Editing a nanobody against thymidine kinase

The target is thymidine kinase, possibly a single domain of it: MKKRGYLEIISGGMYSGKSEELIRRLKRCSFANIKFQLFKPEIDNRYSENKVVTHDKDSQLSALSVSTPKELISLVESDTTVVGIDEVQFFDETIVEVIEQLNEKGIRVVAAGLDMYSTGEPFGSTGILMAKAKYVSKLHAVCVVCGNNAYISKAISENDSANNESTVKVGSVGDYVAVCENCK

The starting nanobody, numbered sequentially rather than by an antibody scheme: QVQLVETGGGLVQPGGSLRLSCAASGFNFVRYFIGWARQVPGKGLEWVSYIADGPYIYYQDSVKGRFTISRDNAKSTVYLQMNSLKPEDTAVYYCATAKYIRKYPGDWDSWGQGTQVTVSS

Co-folded model of the target and the binder:
Amino acid sequence: MKKRGYLEIISGGMYSGKSEELIRRLKRCSFANIKFQLFKPEIDNRYSENKVVTHDKDSQLSALSVSTPKELISLVESDTTVVGIDEVQFFDETIVEVIEQLNEKGIRVVAAGLDMYSTGEPFGSTGILMAKAKYVSKLHAVCVVCGNNAYISKAISENDSANNESTVKVGSVGDYVAVCENCK
Amino acid sequence: QVQLVETGGGLVQPGGSLRLSCAASGFNFVRYFIGWARQVPGKGLEWVSYIADGPYIYYQDSVKGRFTISRDNAKSTVYLQMNSLKPEDTAVYYCATAKYIRKYPGDWDSWGQGTQVTVSS
């Protein structure tokens, strides 16, 4: 009987270390000579189109950029036993079925993504994947106001930054901060 | 119904600057990719820049460092600050939006009418 794979989800708000955790889990595969492939959506090309890079740029892995879940599964090689997916929230809902198909083939899937938009509403299929996953890690950032555990990504508007002209940065990184429920 | 209204196009000399705005309505603005594609004379439609909720931004290589995309969720508006403009930036710039990532500009869900940007002496 063929052993089934399973899903691990790494979720959380912005700046919570999701990509770092994904990279750490996949690098352990390299250490154990386990064949893996890493995928990401065709967005965020500020660094390299074919790499997953941490916010501080201290860690990276090669990744395949794809536009659809159909393209993703078509690129999974026959000897791959682990599949990583970064920014999973950006794929359409068929990503859920693709992950199930990978698990049916005995493939372990490690997916990272935002669980909520800045409005607090569920982002893409991340919440559904969390419900289906064998393992769930919800990571936290540090609240920029009080230093407590933060899980909310607050969008900074021009009104919020009226006296701080430098909050807008190239690539809009300065447009969002991590806050806790008391500082939102 | 979805509406995207571009403003800020015009004629500018090489090295100049323009700021494009795209006012959006009729959909949940935060949940969508939004950004700009351009129709360059003699070429097909190409991506310029787009943004999702969060620090997730794409720039075409030829505009990196010169163009800056930003969004204001409270105003449902996206901006494209274009600095150090070159004659090859001359194009019709279209605001567009999509719920999910798409490989090609033509596959996006909704489009504005476009605004002309002309960079010439």
């Amino acid at each position: 009987m063929k052993k089934r794979g399973y899903l691990e989800i790494i979720s959380g708000g912005m700046y919570s270390g999701k990509s770092e955790e994904l990279i750490r889990r996949l690098k352990r595969c390299s250490f154990a000579n386990i064949k893996f492939q890493l995928f990401k959506p065709e967005i965020d090309n500020r660094y390299s189109e074919n790499k997953v890079v941490t916010h501080d740029k201290d860690s990276q892995l090669s990744a395949l950029s794809v536009s659809t879940p159909k393209e993703l599964i078509s690129l999974v090689e026959s000897d791959t036993t682990v599949v990583g997916i970064d920014e999973v929230q950006f794929f359409d809902e068929t990503i859920v079925e693709v992950i199930e198909q990978l698990n049916e083939k005995g493939i372990r899937v490690v997916a990272a993504g935002l669980d909520m938009y800045s409005t607090g509403e569920p982002f893409g299929s991340t919440g559904i994947l969390m419900a289906k996953a064998k393992y769930v890690s919800k990571l936290h950032a540090v609240c920029v106001v009080c230093g407590n555990n933060a899980y909310i990504s607050k969008a900074i508007s021009e009104n919020d930054s009226a006296n701080n002209e430098s909050t807008v940065k190239v690539g809009s990184v300065g447009d969002y901060v991590a806050v806790c429920e008391n500082c939102k | 119904q979805v509406q995207l209204v571009e403003t800020g196009g015009g004629l500018v000399q090489p090295g100049g600057s323009l700021r494009l705005s795209c006012a959006a309505s009729g959909f949940n603005f935060v949940r969508y990719f939004i950004g700009w594609a351009r129709q360059v004379p003699g070429k097909g439609l190409e991506w310029v820049s787009y943004i999702a909720d969060g620090p997730y931004i794409y720039y075409q290589d030829s505009v990196k460092g010169r163009f800056t995309i930003s969004r204001d969720n409270a105003k449902s508006t996206v901006y494209l600050q274009m600095n150090s403009l070159k004659p090859e930036d001359t194009a019709v710039y279209y605001c567009a939006t999509a719920k999910y990532i798409r490989k090609y500009p033509g596959d996006w869900d909704s489009w504005g009418q476009g605004t002309q940007v002309t960079v010439s002496s």

All structures and binding outcomes here are computed predictions, not measurements.

1. Q: How does the Y56R/Y58K variant affect binding to the target?

A: Predicted binding improves, and both CDR2 edits are kept. Binder Y56 lies against target I43, F90 and L114 and hydrogen-bonds to E87. R56 instead touches target P41 and F90, bonds to the P41 backbone and forms a salt bridge with E42. Binder Y58 has no stable partner, whereas K58 also pairs with target E42. Positive charge near this acid plausibly helps, though the pose shifts and neither edit is tested alone.

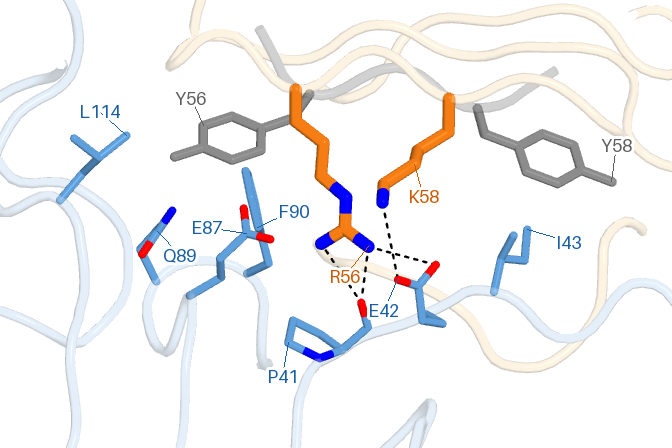
Y56R/Y58K near target P41, E42, E87 and F90, with old side chains gray, new ones orange and target residues blue. These views use one predicted model apiece and draw its polar contacts as dashes; the text follows the consensus of the predictions, so the two can differ.

2. Q: What does R31V/P55L do to binding?

A: It sharply impairs predicted binding and is dropped. In CDR1, R31 contacts target Y117 and pairs with E121, while CDR2's P55 rests on target M14 and Y176. The edits remove a charge and a rigid backbone ring, but the variant cannot be placed reliably, so the cause is unclear.

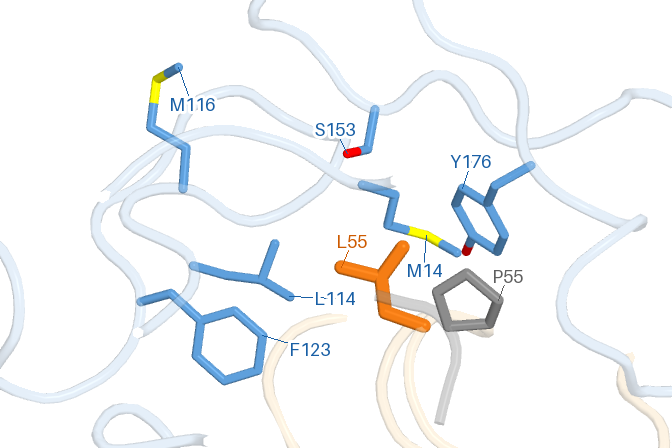
P55L near target M14, L114, F123 and Y176.

3. Q: Suppose I introduce R56F/Y104D. What happens to binding?

A: Predicted binding increases, making this the best design so far. Binder F56 gives up arginine's salt bridge and settles among target I43, D44, N45, E87, F90 and L114. The pose shifts, and binder I57 regains a backbone hydrogen bond with target D44. In CDR3, Y104 only grazes the target and D104 has no lasting contact. A nonpolar ring probably suits the partly hydrophobic pocket, although either edit could contribute.

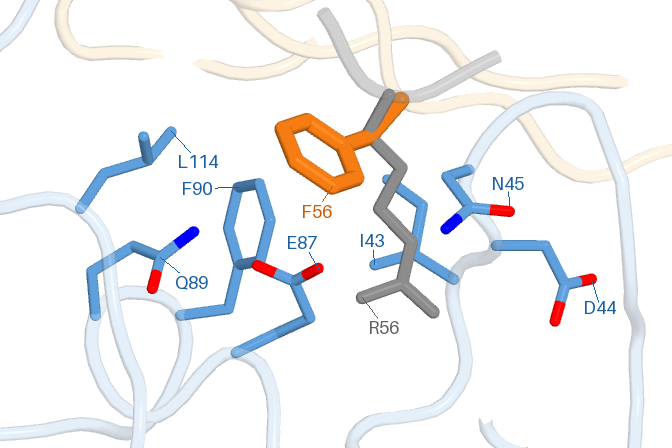
R56F among target I43, N45, E87, F90 and L114.

4. Q: The N28H/F56H variant and the best design so far bind about equally. True or false?

A: False; the variant is predicted to bind far worse and is discarded. In CDR1, H28 keeps asparagine's hydrogen bond to target E121. Binder H56 bonds to target E87 and touches F90, but loses I43, D44, N45 and L114, and binder I57 loses its backbone bond. The smaller, more polar ring may fill the pocket poorly.

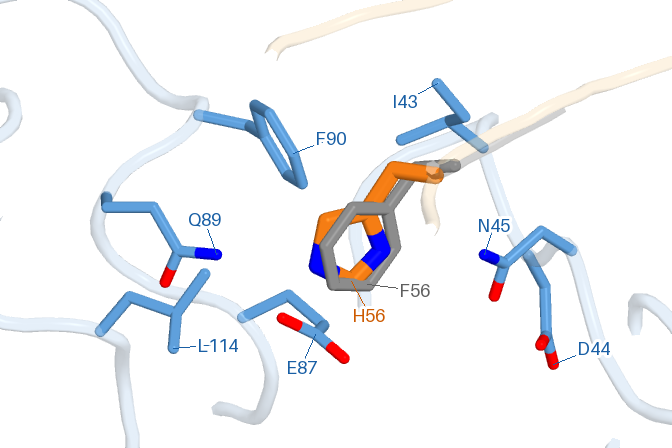
F56H among target I43, E87, F90 and L114.

5. Q: Could you tell me whether R31M/A98M is likely to hurt the interaction?

A: No, it is expected to help, and both edits carry forward. Binder M31 stays against target Y117 without arginine's salt bridge to E121. CDR3 position 98 has no persistent target contact before or after. Elsewhere, binder P55 gains target M14 but loses Y176, and framework N73 reaches target A155. These contacts do not clearly explain the gain.

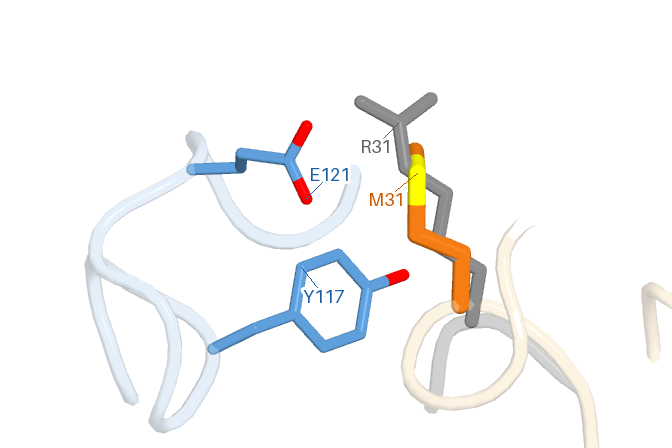
R31M beside target Y117 and E121.

6. Q: Does M31R/F33L reduce the binder's affinity for the target?

A: Yes, predicted affinity falls steeply, so neither edit stays. Binder R31 recovers its salt bridge to target E121 and its backbone bond to Y117. In CDR1, however, F33 spans target I43 and F90, while L33 reaches only F90. The pose moves, and binder F56 loses target I43 and L114. The larger ring at 33 may brace this hydrophobic cluster.

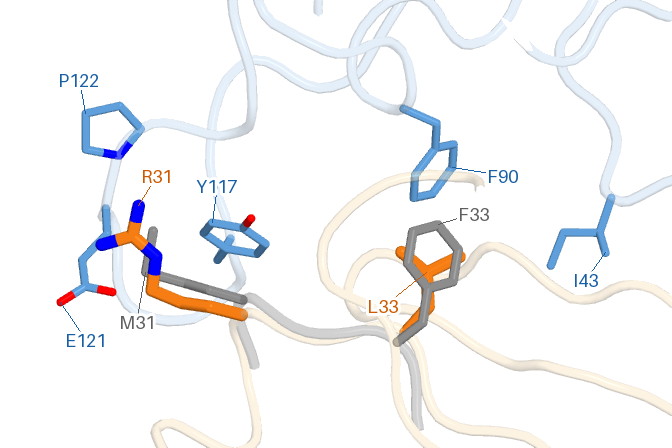
M31R/F33L with target I43, F90, Y117 and E121.

7. Q: How does the P55L/I101L variant affect binding?

A: Predicted binding is greatly reduced, and the variant is set aside. Binder P55 touches target M14 and shares a backbone hydrogen bond with R46, while CDR3's I101 lies against target E42 and I43. No dependable pose emerges for the variant. That echoes the earlier P55L result and suggests proline shapes CDR2, though I101L may also matter.

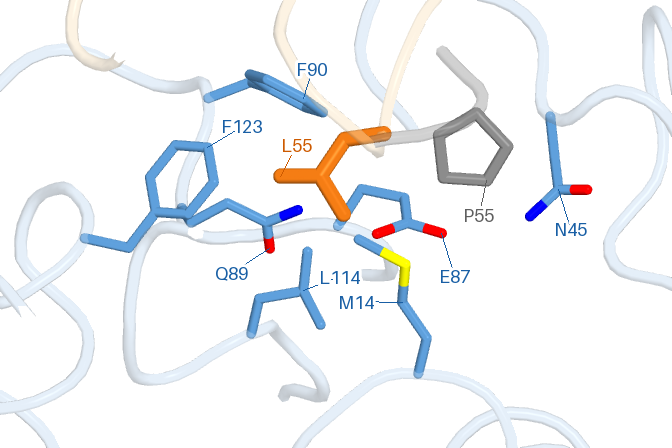
P55L laid onto the earlier design's pose, near target M14, N45 and L114.

8. Q: What does Y50F/G54S do to binding?

A: It severely weakens modelled binding and is not kept. Binder F50 still touches target I43 but lacks the hydroxyl that bonds to the E42 backbone. Binder S54 retains glycine's backbone bond to target Y176, yet nearby F56 loses target L114 and I57 loses its bond to target D44. The missing hydroxyl, or a side chain disturbing the CDR2 turn, could be responsible.

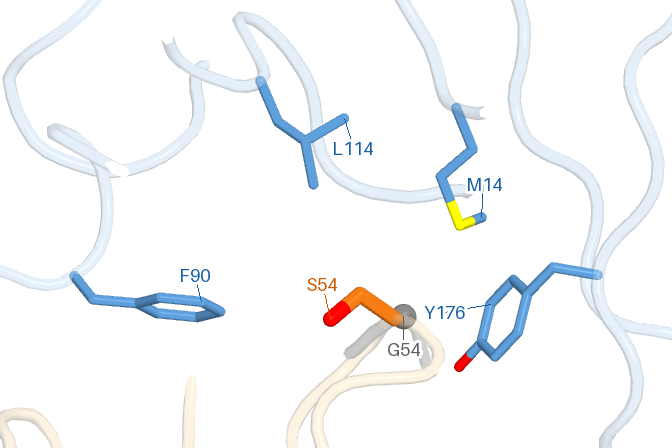
G54S near target M14, F90, L114 and Y176.

9. Q: Suppose I introduce K58Y/I101T. What happens to binding?

A: Predicted binding decreases sharply, so the best design so far stands. Binder Y58 touches target I43 and D44 but cannot replace lysine's salt bridges to E42 and D44. Binder T101 keeps target I43, loses E42 and bonds to the S67 backbone. Losing positive charge beside an acidic loop is a plausible cost, though it is not isolated here.

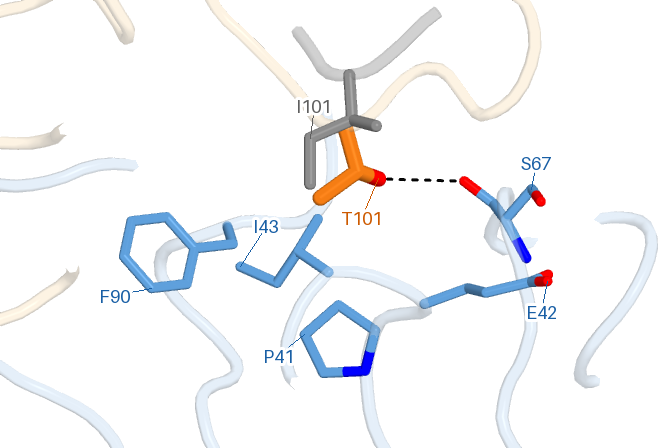
I101T near target E42, I43 and S67.

10. Q: The G54E/P55L variant and the best design so far bind about equally. True or false?

A: False; computed binding is far worse, and both edits are dropped. Binder G54 and P55 make backbone bonds to target Y176 and R46, respectively. Glycine's flexibility and proline's ring may together set this turn. As with the earlier P55L variants, the placement is too uncertain to reveal new contacts.

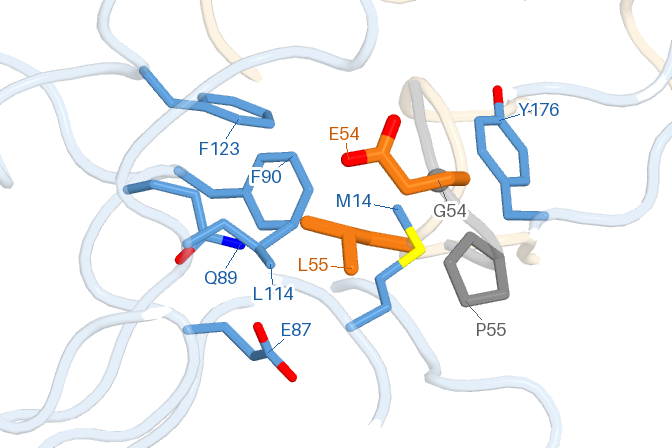
G54E/P55L laid onto the earlier design's pose, near target M14, L114 and Y176.

11. Q: Could you tell me whether Y50K/D53E is likely to hurt the interaction?

A: Yes, it is predicted to hurt badly and is discarded. Binder K50 loses tyrosine's hold on target E42 and I43. In CDR2, E53 keeps aspartate's hydrogen bonds to target S118 but not to Y176. The shorter acid may fit better, and a positive charge at 50 apparently finds no partner despite the acidic loop nearby.

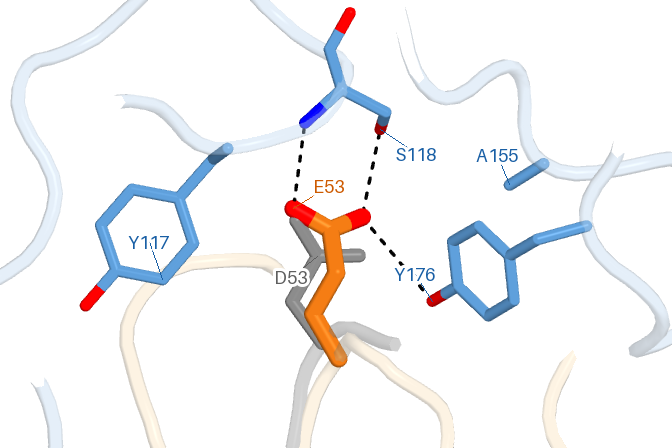
D53E beside target Y117, S118 and Y176.

12. Q: Does M31L/Y100V reduce the binder's affinity for the target?

A: Yes, predicted affinity drops greatly, and neither edit is kept. Binder M31 rests on target Y117, while CDR3's Y100 lies against target F91 and D92 and hydrogen-bonds to E93. Valine lacks tyrosine's reach and hydroxyl, but without a trustworthy pose that explanation is tentative.

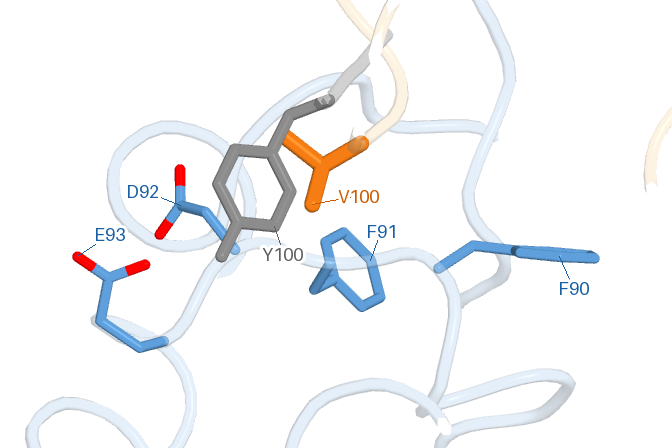
Y100V near target F91, D92 and E93.

13. Q: How does the M31R/G106S variant affect binding?

A: Predicted binding is enhanced, and this becomes the best design so far. Binder R31 touches target Y117 as methionine does, without recovering the E121 salt bridge. Neither glycine nor serine at CDR3 position 106 steadily engages the target. Binder P55 gains target Y47 and F56 gains target N45, so the benefit may be indirect. Since M31R is tolerated here, F33L looks the likelier cause of the loss in variant 6.

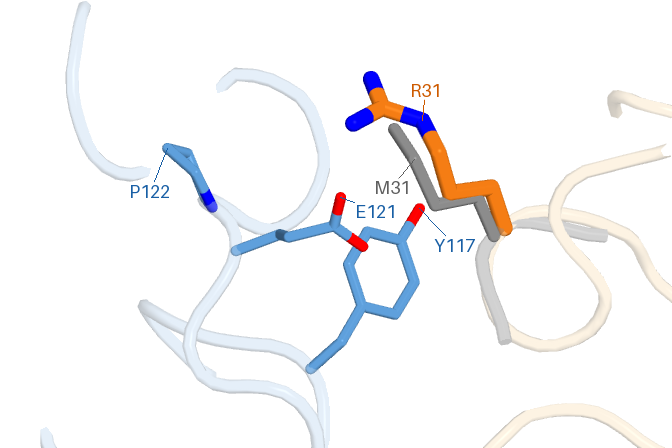
M31R beside target Y117, E121 and P122.

14. Q: What does F56Y/K58Y do to binding?

A: It strongly impairs predicted binding and is dropped. Binder Y56 keeps target F90 and L114 but loses I43, N45 and E87. Binder Y58 touches target I43 and D44 without lysine's salt bridges. Both K58Y variants fare poorly, consistent with a need for charge there, although the added hydroxyl at 56 may also disturb the fit.

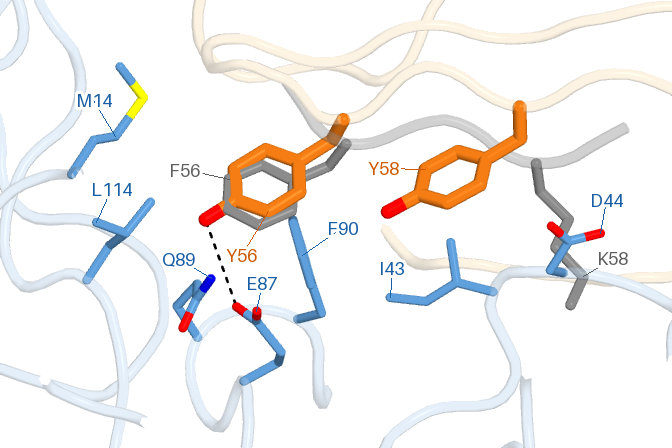
F56Y/K58Y with target I43, D44, E87, F90 and L114.

15. Q: Suppose I introduce R31S/F56Y. What happens to binding?

A: Modelled binding decreases greatly, so the variant is set aside. Binder S31 stays against target Y117 and adds hydrogen bonds to Y117 and E121, while binder Y56 keeps phenylalanine's neighbours. The edited positions thus offer little explanation. Elsewhere, binder K58 loses target I43 and its salt bridge to D44, which may contribute.

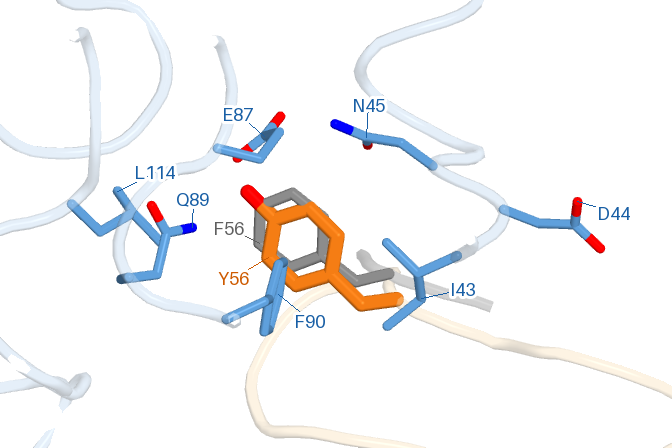
F56Y among target I43, N45, E87, F90 and L114.

16. Q: The I57A/Y100R variant and the best design so far bind about equally. True or false?

A: False; the variant is predicted to bind worse and is not kept. Binder I57 touches target R46 and bonds backbone to backbone with D44, whereas A57 only brushes target I43. Alanine has the same backbone groups, so isoleucine's bulk may hold them in position. Binder R100 forms a salt bridge with target D92 but gives up F91 and E93.

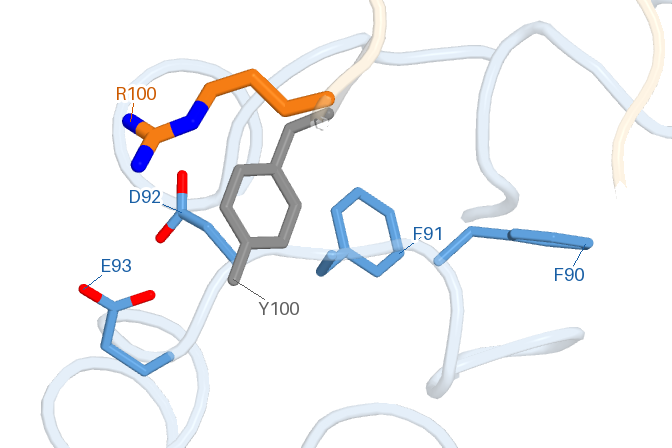
Y100R near target F91, D92 and E93.

17. Q: Could you tell me whether Y100F/K103N is likely to hurt the interaction?

A: Yes, it is expected to hurt, and both edits are dropped. Binder F100 still lies against target F91 and D92 but cannot hydrogen-bond to E93. Also in CDR3, K103 pairs with target E71, whereas the shorter, neutral N103 only skims target E42 and S67. Either lost polar interaction could explain the decline.

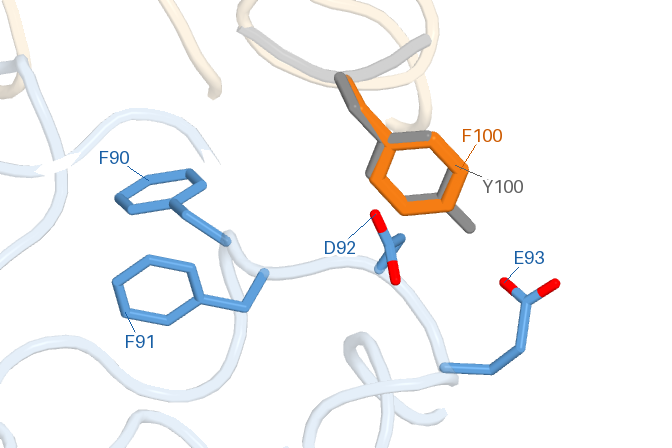
Y100F near target F91, D92 and E93.

18. Q: Does F56Y/M98A reduce the binder's affinity for the target?

A: Yes, predicted affinity is much lower, and the variant is discarded. Binder Y56 hydrogen-bonds to target E87 but loses I43 and N45, while binder Y50 and P55 lose their bonds to the target backbone. Binder position 98 has no stable target partner either way. All three F56Y variants fare far worse, suggesting the hydroxyl suits this pocket poorly, though each carries another edit.

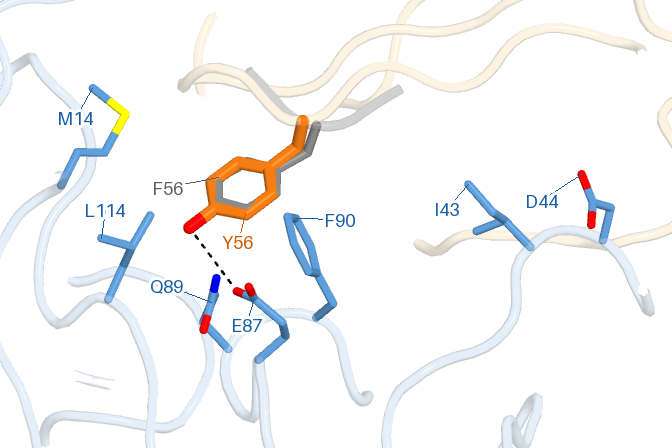
F56Y among target I43, D44, E87, F90 and L114.

The best design overall is variant 13, which carries Y56F/Y58K/A98M/Y104D/G106S and is predicted to bind far better than the start, with a confidently modelled interface.

Its sequence is: QVQLVETGGGLVQPGGSLRLSCAASGFNFVRYFIGWARQVPGKGLEWVSYIADGPFIKYQDSVKGRFTISRDNAKSTVYLQMNSLKPEDTAVYYCATMKYIRKDPSDWDSWGQGTQVTVSS

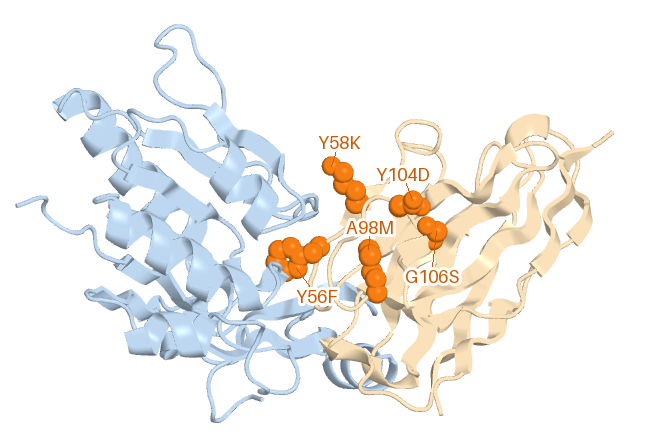
The final complex, with the target pale blue, the binder pale orange and side chains that differ from the start as orange spheres.

Because edits come in pairs, preferences at single positions are inferences. The predictions favor an interface centred on the binder's CDR2, with phenylalanine at 56 against target I43, F90 and L114, and lysine at 58 beside target E42 and D44. Around these, they favor binder F33 and Y50 on target I43, an intact G54 and P55 turn, a bulky I57, and the short acid D53 bonding to target S118 and Y176. In CDR3, they favor Y100 reaching target E93 and K103 pairing with target E71.

Binder position 31 accepts arginine or methionine against target Y117, and binder M98, D104 and S106 are retained without a clear contact role. The predictions argue against leucine at 55, histidine or tyrosine in place of F56, losing the charge at 58, and replacing the aromatic residues at 33, 50 and 100.